User: My starting design is a nanobody against the protein with UniProt accession Q6MZZ7.

Target: TFKDETFPAADSSIGQKLLQEKRLSNVIWKRPQDLPGGPPHFILDDISRFDIQQGGAADCWFLAALGSLTQNPQYRQKILMVQSFSHQYAGIFRFRFWQCGQWVEVVIDDRLPVQGDKCLFVRPRHQNQEFWPCLLEKAYAKLLGSYSDLHYGFLEDALVDLTGGVITNIHLHSSPVDLVKAVKTATKAGSLITCATPSGPTDTAQAMENGLVSLHAYTVTGAEQIQYRRGWEEIISLWNPWGWGEAEWRGRWSDGSQEWEETCDPRKSQLHKKREDGEFWMSCQDFQQKFIAMFICSEI

Nanobody: QVQLVESGGGLVQPGGSLRLSCAASGFTFSDYRSYTLGWFRQAPGQGLEAVAAISGSGGRTYYADSVKGRFTISRDNSKNTLYLQMNSLRAEDTAVYYCAAHLGYGSYYTSAYDYWGQGTLVTVSS

A model of the two together, with the target as the first chain:
Amino acid sequence: TFKDETFPAADSSIGQKLLQEKRLSNVIWKRPQDLPGGPPHFILDDISRFDIQQGGAADCWFLAALGSLTQNPQYRQKILMVQSFSHQYAGIFRFRFWQCGQWVEVVIDDRLPVQGDKCLFVRPRHQNQEFWPCLLEKAYAKLLGSYSDLHYGFLEDALVDLTGGVITNIHLHSSPVDLVKAVKTATKAGSLITCATPSGPTDTAQAMENGLVSLHAYTVTGAEQIQYRRGWEEIISLWNPWGWGEAEWRGRWSDGSQEWEETCDPRKSQLHKKREDGEFWMSCQDFQQKFIAMFICSEI
Amino acid sequence: QVQLVESGGGLVQPGGSLRLSCAASGFTFSDYRSYTLGWFRQAPGQGLEAVAAISGSGGRTYYADSVKGRFTISRDNSKNTLYLQMNSLRAEDTAVYYCAAHLGYGSYYTSAYDYWGQGTLVTVSS
């Protein structure tokens, strides 16, 4: 099976920043077939943002952009080529990124850094043994130099590296914006939409009492006007690349909130799906107060 | 009203050093939730080039390849001031240098920055 000499299964590929910060020693590298949980898959069923689960690198900026990309079939196809752990398998996987005005192919072996029997960084969804997100993260780490170079990067860079597109930055505190119109227009155009919270009291991403994560990037997945009492409210849906329900918004329009019980909007069951998968709704008013920026990446 | 004012520019010989400062008013850097800050430059007849950026917390930095190892960006949130230490200066570093501020997650793109200073001229000449 292939062994990549330019991005080896070694500490140099992780980088000193993460090795020291996370106090990592004796990191083992394994191919997916050597991990517990049964036969590995590159893609199982369809590609979904819910296949992504952030691990030990602070790369939410990349994973939030990737979450939005999964909704665009053409970018999905360009980034995620048809590959498998069975047909013509040689331990080699390929991905494409936009670099310096052109699409560049990045080739990796499938040795992933693990601690115990768990992937150290992006993890496959518990029951599926689906490894495209783990391998794509490794390829991006190789492109940037190491897994340490993923640690607290820039969201706009990820959006451009995945699309070659143009960024519109909407500053949520500094100007009025019709969020529902902006999100619906961008979605119809196939644009990628992400957003970010400000930093908290530390320089690390941390879950807050309201369920949001500080210094963190989210995927914007939709926006709607919804009937509520004798009027309308504007709501926006977001996806947290942590992939866990425990870090979901707990305020108005959150899962299980009073607002969902009280709305008479006929689309209630279509919009409100109670799952602990990192996706949630919040009012646009709360969004503008709690988030600092929304980024729309559009095709040239 | 947000204002950014650069200082510290001037004439310097190749191999020399300069320290640029950017004083901010109308907002505070000590609000750990606020701004990614950056330095940009424009040489005569050229487009605007990103030089360096630093995150709101100060924990993350970016440098253009042309300045890596020679320039250091820093911020002093207590003084509401951004700095660019420029060492080993070269003739090609001659430009007007701009301080800029961006709300939110980090960025290297000029279109992401909302607030700009008026610039300070740096001339590197033998």
């Amino acid at each position: 099976t292939f062994k990549d000499e330019t991005f080896p299964a070694a500490d140099s590929s992780i980088g000193q920043k993460l090795l020291q910060e996370k106090r990592l020693s004796n990191v083992i590298w394994k191919r997916p077939q050597d991990l517990p949980g049964g036969p590995p898959h590159f893609i199982l069923d369809d590609i979904s943002r819910f296949d992504i689960q952030q691990g030990g690198a602070a790369d939410c900026w990349f994973l939030a952009a990737l979450g939005s990309l999964t909704q665009n079939p053409q970018y999905r196809q360009k980034i995620l080529m048809v590959q498998s752990f069975s047909h013509q398998y040689a331990g080699i996987f390929r991905f494409r990124f936009w670099q310096c005005g052109q699409w560049v192919e990045v080739v990796i072996d499938d040795r992933l850094p693990v601690q115990g029997d768990k992937c150290l960084f992006v993890r496959p969804r518990h029951q599926n043994q689906e490894f495209w997100p783990c391998l794509l993260e490794k390829a991006y780490a190789k492109l940037l130099g190491s897994y340490s170079d993923l640690h607290y990067g820039f969201l706009e860079d990820a959006l451009v590296d995945l699309t070659g597109g143009v960024i519109t930055n909407i500053h949520l505190h500094s100007s009025p914006v019709d969020l529902v119109k902006a999100v619906k227009t961008a979605t119809k155009a196939g644009s990628l939409i992400t957003c970010a919270t400000p930093s908290g009291p530390t320089d690390t991403a941390q879950a807050m009492e309201n369920g949001l994560v500080s210094l963190h990037a989210y995927t914007v997945t939709g926006a709607e006007q919804i009937q509520y009492r004798r009027g309308w409210e504007e709501i926006i849906s977001l996806w947290n690349p942590w992939g866990w329900g425990e870090a979901e918004w707990r305020g108005r329009w959150s899962d299980g909130s009073q607002e969902w019980e009280e709305t008479c909007d006929p689309r209630k069951s279509q919009l409100h799906k109670k799952r602990e998968d990192g996706e949630f709704w919040m009012s646009c008013q709360d969004f503008q107060q709690k988030f600092i920026a929304m980024f729309i990446c559009s095709e040239i | 009203q947000v204002q950014l004012v650069e200082s510290g520019g001037g004439l310097v010989q190749p191999g020399g050093s300069l320290r640029l400062s950017c004083a901010a008013s109308g907002f505070t850097f000590s609000d750990y939730r606020s701004y990614t800050l950056g330095w940009f430059r424009q040489a005569p007849g050229q487009g605007l080039e990103a030089v360096a950026a630093i995150s709101g917390s100060g924990g993350r930095t970016y440098y253009a390849d042309s300045v890596k190892g020679r320039f250091t960006i820093s911020r002093d949130n207590s003084k509401n001031t951004l700095y660019l230490q420029m060492n080993s200066l070269r003739a090609e570093d001659t430009a007007v240098y701009y301080c800029a501020a961006h709300l939110g997650y980090g960025s290297y793109y000029t279109s992401a920055y909302d607030y700009w200073g008026q610039g300070t001229l740096v001339t590197v000449s033998s």

How does it sit on the target?

Reply: It has no reliably predicted placement. All structures and outcomes here come from computation, not experiment. Residues are numbered sequentially along each chain, without an antibody scheme. Each mutant of the binder is built from and compared with the best design so far, the template.

User: Would Thr36 to Ala with Ala112 to Leu hurt how this binder sticks?

Reply: No, likely no real effect: it is predicted to fare just as poorly. With these CDR1 and CDR3 substitutions the placement remains uncertain, so there are no contacts to interpret. The starting design stays the template.

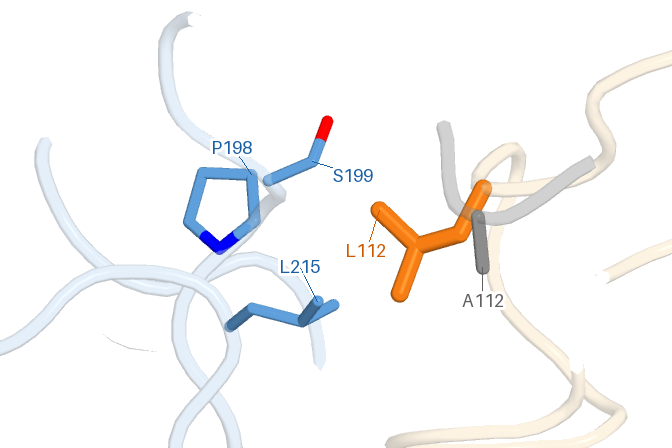
Binder Ala112 to Leu is overlaid near target Pro198, Ser199 and Leu215, with the old side chain gray, the new orange and target residues blue. The close-ups each come from a single predicted structure, whose polar contacts are dashed; some don't hold up in repeat predictions, and the text doesn't count them.

User: Should Leu103 to Pro, Ser111 to Glu and Ala112 to Phe be considered a gain-of-binding mutant?

Reply: Yes, a large gain is predicted, and it becomes the template. With these CDR3 substitutions a definite pose emerges. Phe112 lies on the target's strands, against Asn169, Ile170, His171, Ala293 and Phe295, a partly hydrophobic patch that plausibly suits a large nonpolar side chain. Pro103 touches target Ile292 and forms a backbone hydrogen bond with target Ser199, perhaps also stiffening CDR3. Glu111 only grazes the target. The three share the credit.

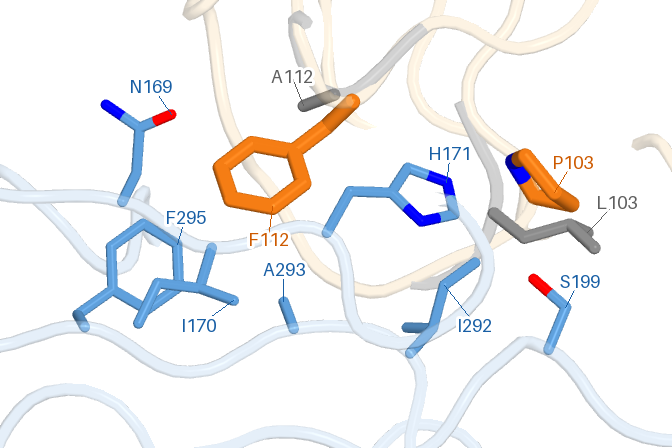
Binder Ala112 to Phe and Leu103 to Pro, overlaid near target His171, Ser199, Ile292 and Phe295.

User: Ser30 to Tyr, Ser107 to Thr and Phe112 to Met: stronger or weaker?

Reply: Neither; predicted binding is about equal, so the template stays. Met112 covers the same patch as Phe, and Thr107 keeps the hydrogen bond to target Glu156. Tyr30 adds a bond to the backbone of target Ser199, possibly offset by binder Asp31 losing its bonds to the same loop.

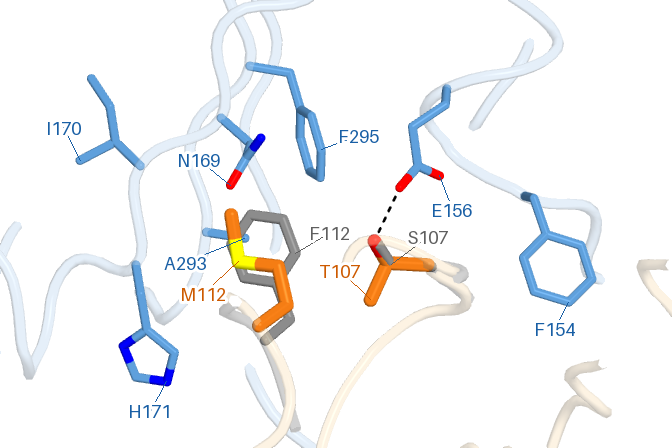
Binder Phe112 to Met and Ser107 to Thr, with target Glu156, His171 and Phe295.

User: What affinity change is expected for Phe29 to Ser, Asp31 to Thr and Phe112 to Leu?

Reply: Probably a decrease in predicted affinity, so none is kept. In CDR1, Asp31 bonds to the backbone of target Gly200 and Asp203, whereas Thr31 merely brushes target Pro201. The smaller Leu112 no longer reaches target Ile170. Either loss could matter. Position 29 makes no lasting contact in either form.

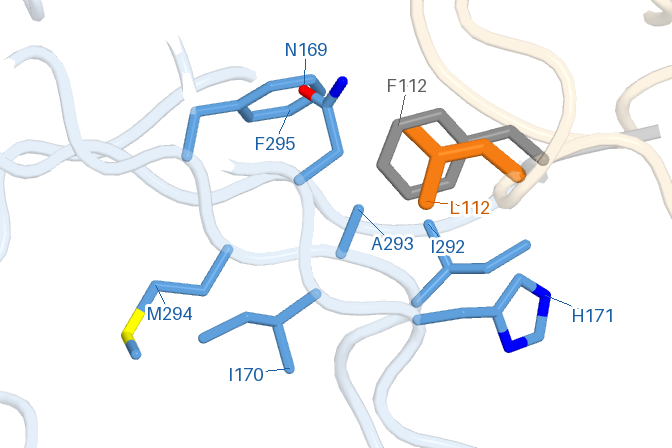
Binder Phe112 to Leu, with target Asn169, Ile170, His171 and Phe295.

User: Tell me plainly whether Tyr105 to Lys helps or harms binding.

Reply: It harms predicted binding severely, and the template stays. Tyr105, in CDR3, nestles among target Cys60, Trp61, Tyr152, Leu155 and Leu215 and hydrogen-bonds to the backbone of target Ala58. Lys touches only Ala58, Cys60 and Trp61 there, the bond disappears, and the binder shifts. This largely hydrophobic pocket appears ill suited to a flexible, charged chain.

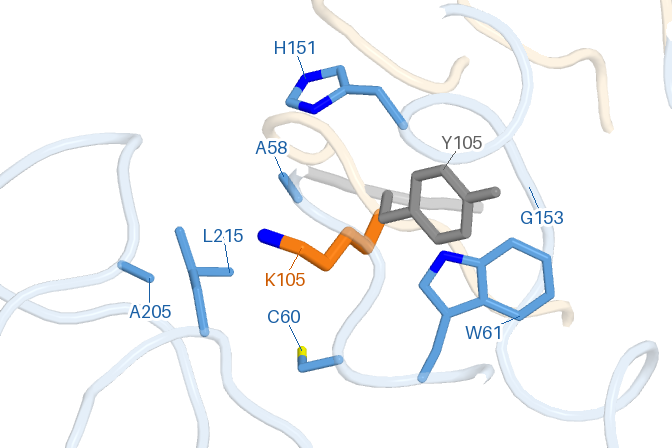
Binder Tyr105 to Lys, overlaid near target Ala58, Cys60, Trp61 and Leu215.

User: Is Asp31 to Arg with Phe112 to Leu likely to be harmful?

Reply: No, it is predicted to be neutral, leaving the template unchanged. Leu112 again misses target Ile170, but Arg31 bonds to the backbone of target Gly200, and binder Ser30 gains a bond to target Pro201. Leu seems tolerable here, perhaps because CDR1 still holds that loop.

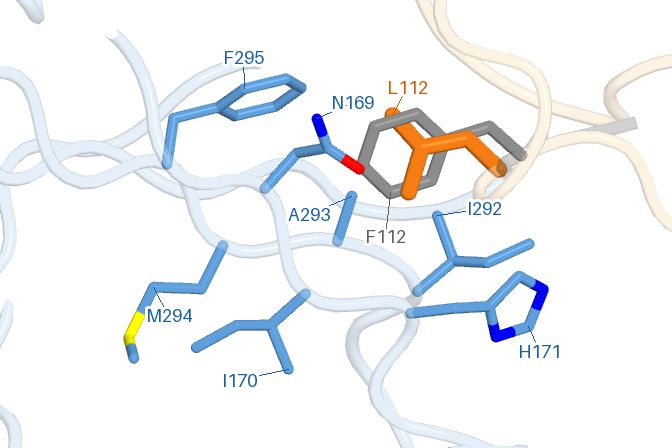
Binder Phe112 to Leu, with target Ile170, Ala293 and Phe295.

User: Would Asp31 to Arg, Gly58 to Tyr and Phe112 to Leu hurt?

Reply: Yes, they're predicted to hurt badly, and are dropped. The binder no longer finds a dependable placement. Only Tyr58, in CDR2, distinguishes this from the previous mutant, which implicates it. The backbone of Gly58 bonds to target Lys17, and a bulky ring may crowd that spot or disturb a turn that needs glycine's flexibility.

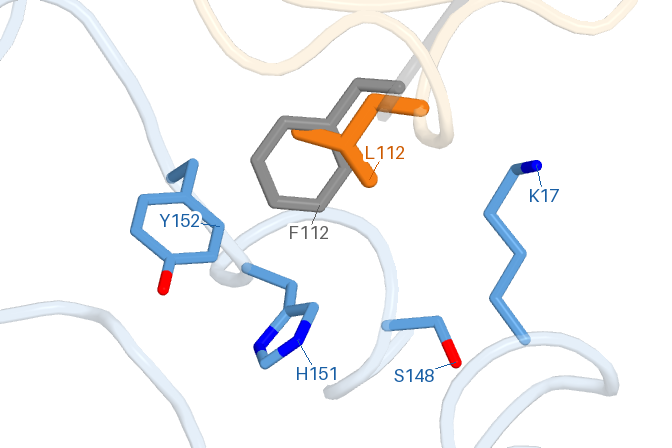
Binder Phe112 to Leu, overlaid near target Lys17, His151 and Tyr152.

User: Do Ser30 to Tyr, Ser55 to Thr and Gly56 to His make a gain-of-binding mutant?

Reply: Yes, it gains predicted binding and becomes the template. Where Gly56 had no stable contact, His56 meets target Tyr152, Asp203 and Leu215 and bonds to that aspartate's backbone. Thr55 rests against target Gly153 and Phe154, and Tyr30 against target Ser199 and Gly200. The fuller CDR2 contact may outweigh the bonds binder Asp31 loses, though no substitution is isolated.

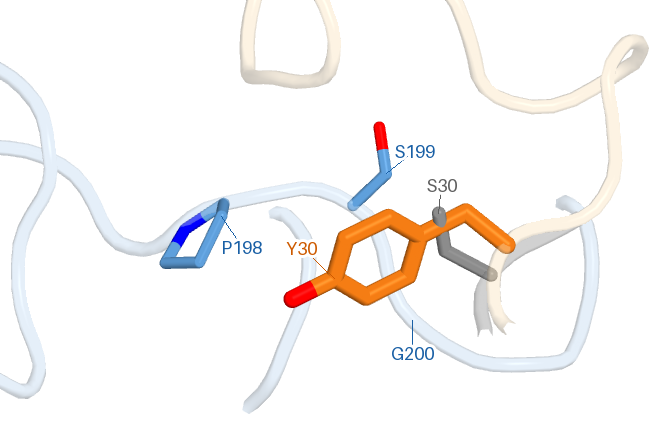
Binder Ser30 to Tyr, with target Pro198, Ser199 and Gly200.

User: Pick the word for Ser107 to Thr alone: stronger or weaker?

Reply: Stronger, by prediction, and it is carried forward. Both side chains hydrogen-bond to Glu156 on a target helix. Binder Tyr109 gains a backbone bond to that glutamate, while Tyr30 loses its contacts. Branched threonine may steady CDR3, although the earlier mutant containing it is neutral, so the benefit may depend on context.

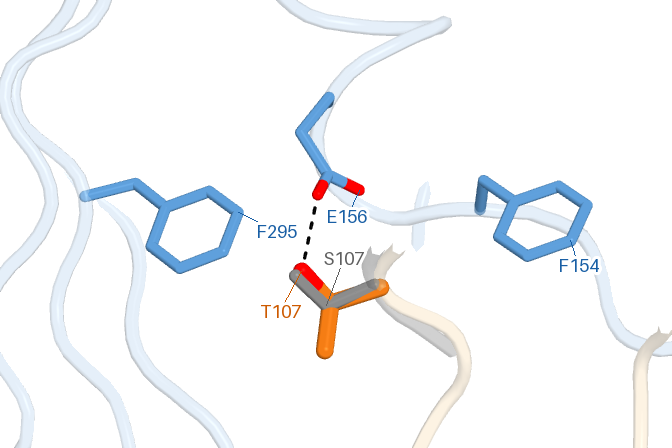
Binder Ser107 to Thr, with target Phe154, Glu156 and Phe295.

User: What is the expected affinity change for Ala53 to Ile, Arg60 to Phe, Thr61 to Ile and Phe112 to Asn?

Reply: A large predicted decrease, so the template stays. No trustworthy pose remains. In the template, Ala53 and Arg60 lie against target Phe154, with Thr61 at its edge. Reshaping this CDR2 surface may spoil the fit, and polar Asn112 may suit the strand patch poorly, but the effects cannot be separated.

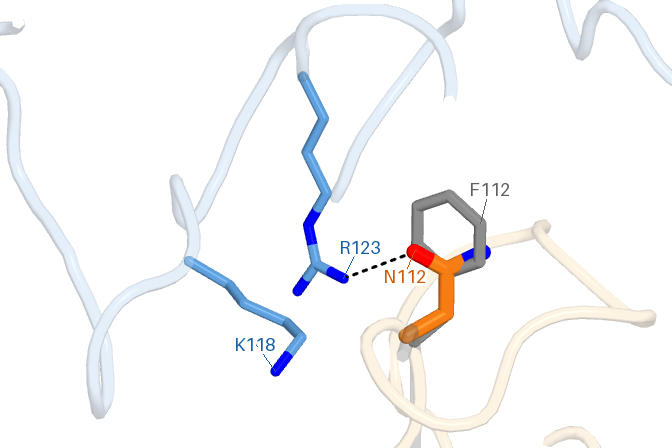
Binder Phe112 to Asn, overlaid near target Lys118 and Arg123.

User: Plainly, do Phe29 to Ser, Asp31 to Pro, Tyr32 to Phe, Glu111 to Asp and Phe112 to Met help or harm?

Reply: They help predicted binding slightly, and all enter the template. Asp31 has no firm contact by now, whereas Pro31 meets target Pro201, and Tyr30 regains target Ser199 and Gly200. Met112 preserves the contacts of Phe, Asp111 stays marginal, and positions 29 and 32 stay off the interface. A better-seated CDR1 could explain the small gain.

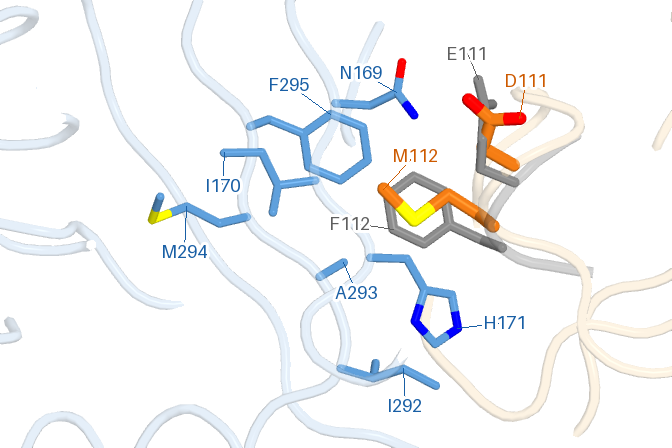
Binder Phe112 to Met and Glu111 to Asp, with target Asn169, His171 and Phe295.

User: Is Ser29 to Thr with Tyr105 to Trp likely to harm binding?

Reply: Yes, it is predicted to be harmful, and is not kept. Position 29 still makes no firm contact. Trp105 occupies the pocket, but bonds to the backbone of target Gly153 instead of Ala58 and loses target His216. Binder Arg33 also loses its salt bridge to target Asp203. The pocket seems to prefer tyrosine's shape and hydroxyl over a larger ring.

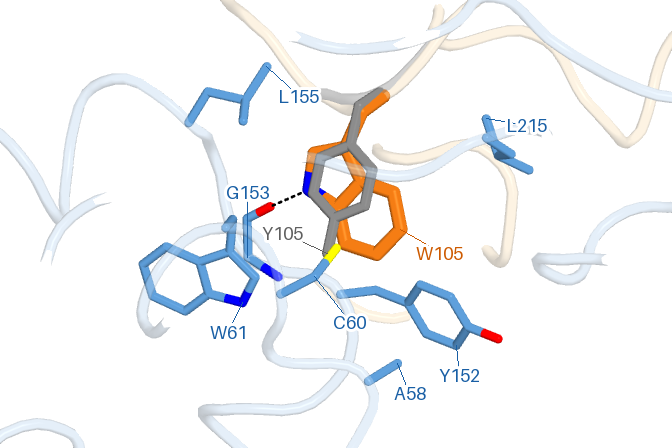
Binder Tyr105 to Trp, with target Ala58, Trp61, Gly153 and Leu215.

User: Would Tyr30 to Leu with His56 to Met hurt how it sticks?

Reply: Yes, it's predicted to hurt, so the template stands. Leu30 touches the same residues as Tyr. Met56 keeps only target Leu215, giving up target Tyr152 and the bond to Asp203. Methionine has neither a ring nor a side-chain hydrogen-bond donor, making it a plausible but unproven cause.

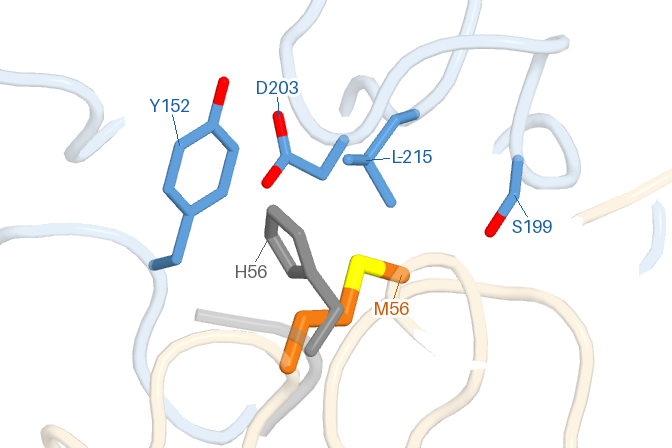
Binder His56 to Met, with target Tyr152, Asp203 and Leu215.

User: Should Ser34 to Leu, Thr61 to Trp and Tyr108 to Lys count as a gain of binding?

Reply: No, a large loss is predicted, and they are set aside. In CDR3, Lys108 replaces tyrosine's hydrogen bond to target Asp157 with a salt bridge. In CDR1, Leu34 reaches target Thr202 and Asp203, but neighboring Arg33 loses its salt bridge there, and Pro31 leaves target Pro201. Trp61 only skims target Phe154. These contacts do not readily explain so large a drop.

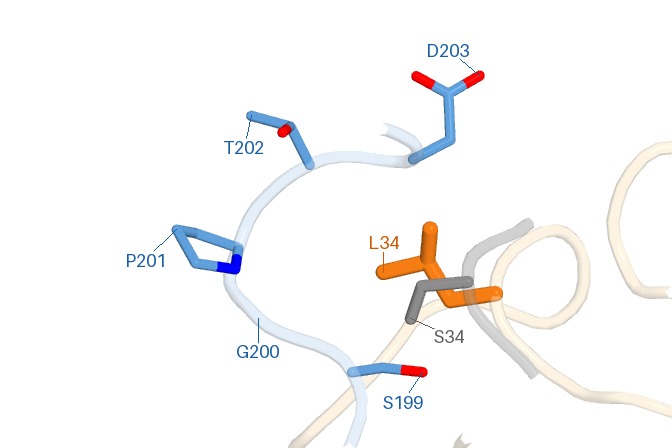
Binder Ser34 to Leu, with target Ser199, Thr202 and Asp203.

User: Ser34 to Thr, Ser57 to Tyr and Thr110 to Pro: stronger or weaker?

Reply: Neither; modelled binding is about equal, and the template stays. Thr34 adds a side-chain hydrogen bond to target Ser199. Tyr57, in CDR2, bonds to target Glu21 and leans on target Tyr152 and Asp203, but binder His56 loses its hold on that aspartate, perhaps cancelling the gains. Position 110, in CDR3, has no lasting contact either way.

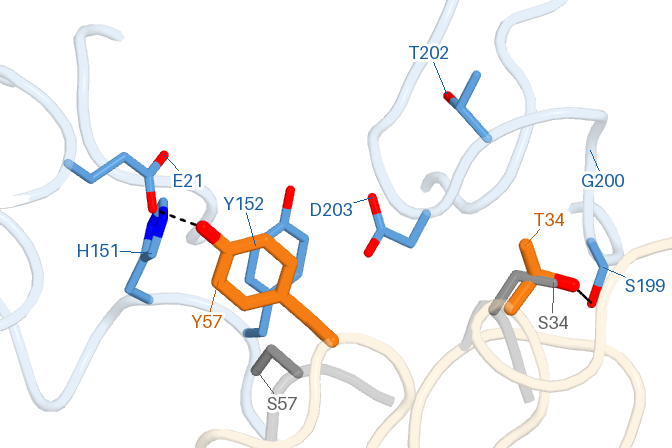
Binder Ser34 to Thr and Ser57 to Tyr, with target Glu21, Tyr152, Ser199 and Asp203.

User: What affinity change is expected for Ser34 to Thr, Ser57 to Gln and Thr110 to Pro?

Reply: A slight predicted increase, making this the template. Thr34 and Pro110 behave as before. Where Ser57 hardly reaches the target, Gln57 bonds to target Lys17 and the backbone of target Asp203, and binder His56 keeps its contacts. Only position 57 differs from the previous mutant, suggesting that flexible, polar glutamine fits beside His56 better than tyrosine does.

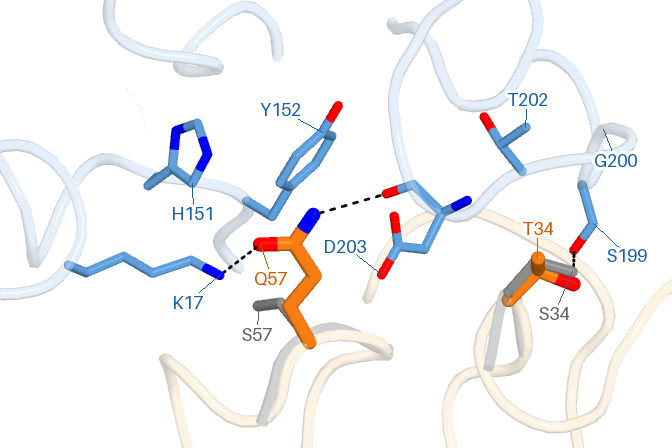
Binder Ser34 to Thr and Ser57 to Gln, with target Lys17, Tyr152, Ser199 and Asp203.

User: Tell me whether Pro31 to Val, Gly106 to Tyr and Thr107 to Lys help or harm.

Reply: They harm predicted binding greatly, and none is kept. Gly106 pairs backbone to backbone with target Leu155; Tyr106 loses that bond and touches target Ile292, Ala293 and Phe295 instead. Lys107 gains a salt bridge to target Asp157 but bonds to Glu156 only through its own backbone. Val31 loosens contact with target Pro201. The new contacts may come at the cost of CDR3's close fit along the helix.

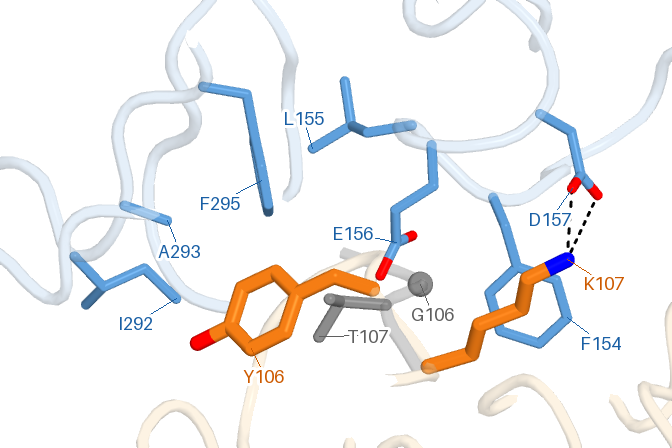
Binder Gly106 to Tyr and Thr107 to Lys, with target Leu155, Glu156, Asp157 and Phe295.

User: Is Thr55 to Met with Tyr105 to Val likely to be harmful?

Reply: Yes, weaker binding is predicted, so the template stays. Val105 still touches target Leu155, Leu215 and His216, but no longer reaches Ala58, Cys60, Trp61 or Tyr152 in the pocket. Met55 adds contact with target Tyr152, while binder Gln57 loses its hydrogen bonds. An underfilled pocket and a disturbed CDR2 could both contribute.

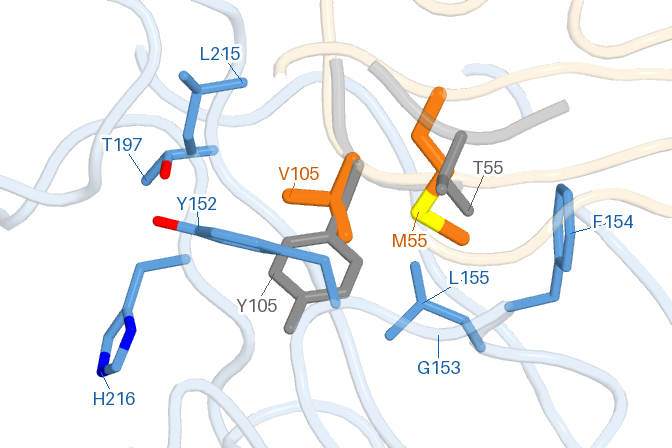
Binder Tyr105 to Val and Thr55 to Met, with target Tyr152, Phe154, Leu155 and His216.

User: Which design is best overall?

Reply: The template that gains Thr34, Gln57 and Pro110. It also carries Ser29, Tyr30, Pro31, Phe32, Thr55, His56, Pro103, Thr107, Asp111 and Met112. It is predicted to be far better than the start, with a confidently modelled interface.

Its sequence: QVQLVESGGGLVQPGGSLRLSCAASGFTSYPFRTYTLGWFRQAPGQGLEAVAAITHQGGRTYYADSVKGRFTISRDNSKNTLYLQMNSLRAEDTAVYYCAAHPGYGTYYPDMYDYWGQGTLVTVSS

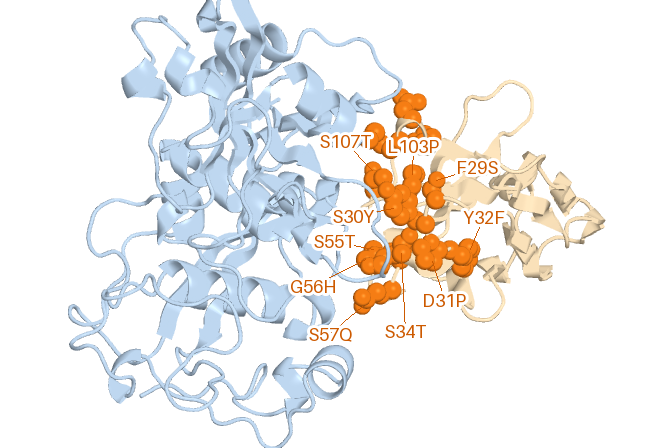
The whole final complex, with the target pale blue, the binder pale orange and side chains that differ from the start as orange spheres.

User: What does this target want from a binder?

Reply: The predictions favor a CDR3 with Tyr105 in the pocket around target Trp61 and Leu215, followed by small Gly106 and hydroxyl-bearing Thr107 and Tyr108 along the target helix at Leu155 to Asp157. They also favor Pro103 beside target Ser199, and a large nonpolar residue at 112, Phe or Met, on the strand patch.

Around that core, the favored CDR2 holds target Phe154 with Ala53, Thr55, Arg60 and Tyr62, and offers hydrogen-bonding His56 and Gln57 to target Asp203. In CDR1, Tyr30, Pro31 and the small, polar Thr34 follow the target loop from Ser199 to Asp203. Most of these preferences come from combined substitutions.

The predictions argue most directly against Lys at binder position 105 and Tyr at 58. Mutants with Trp or Val at 105, Met at 56, Tyr at 106 or Asn at 112 also fare worse, though alongside other changes. Both mutants that add a lysine salt bridge to target Asp157 fare far worse, so a new charge pair is no assurance of a better design.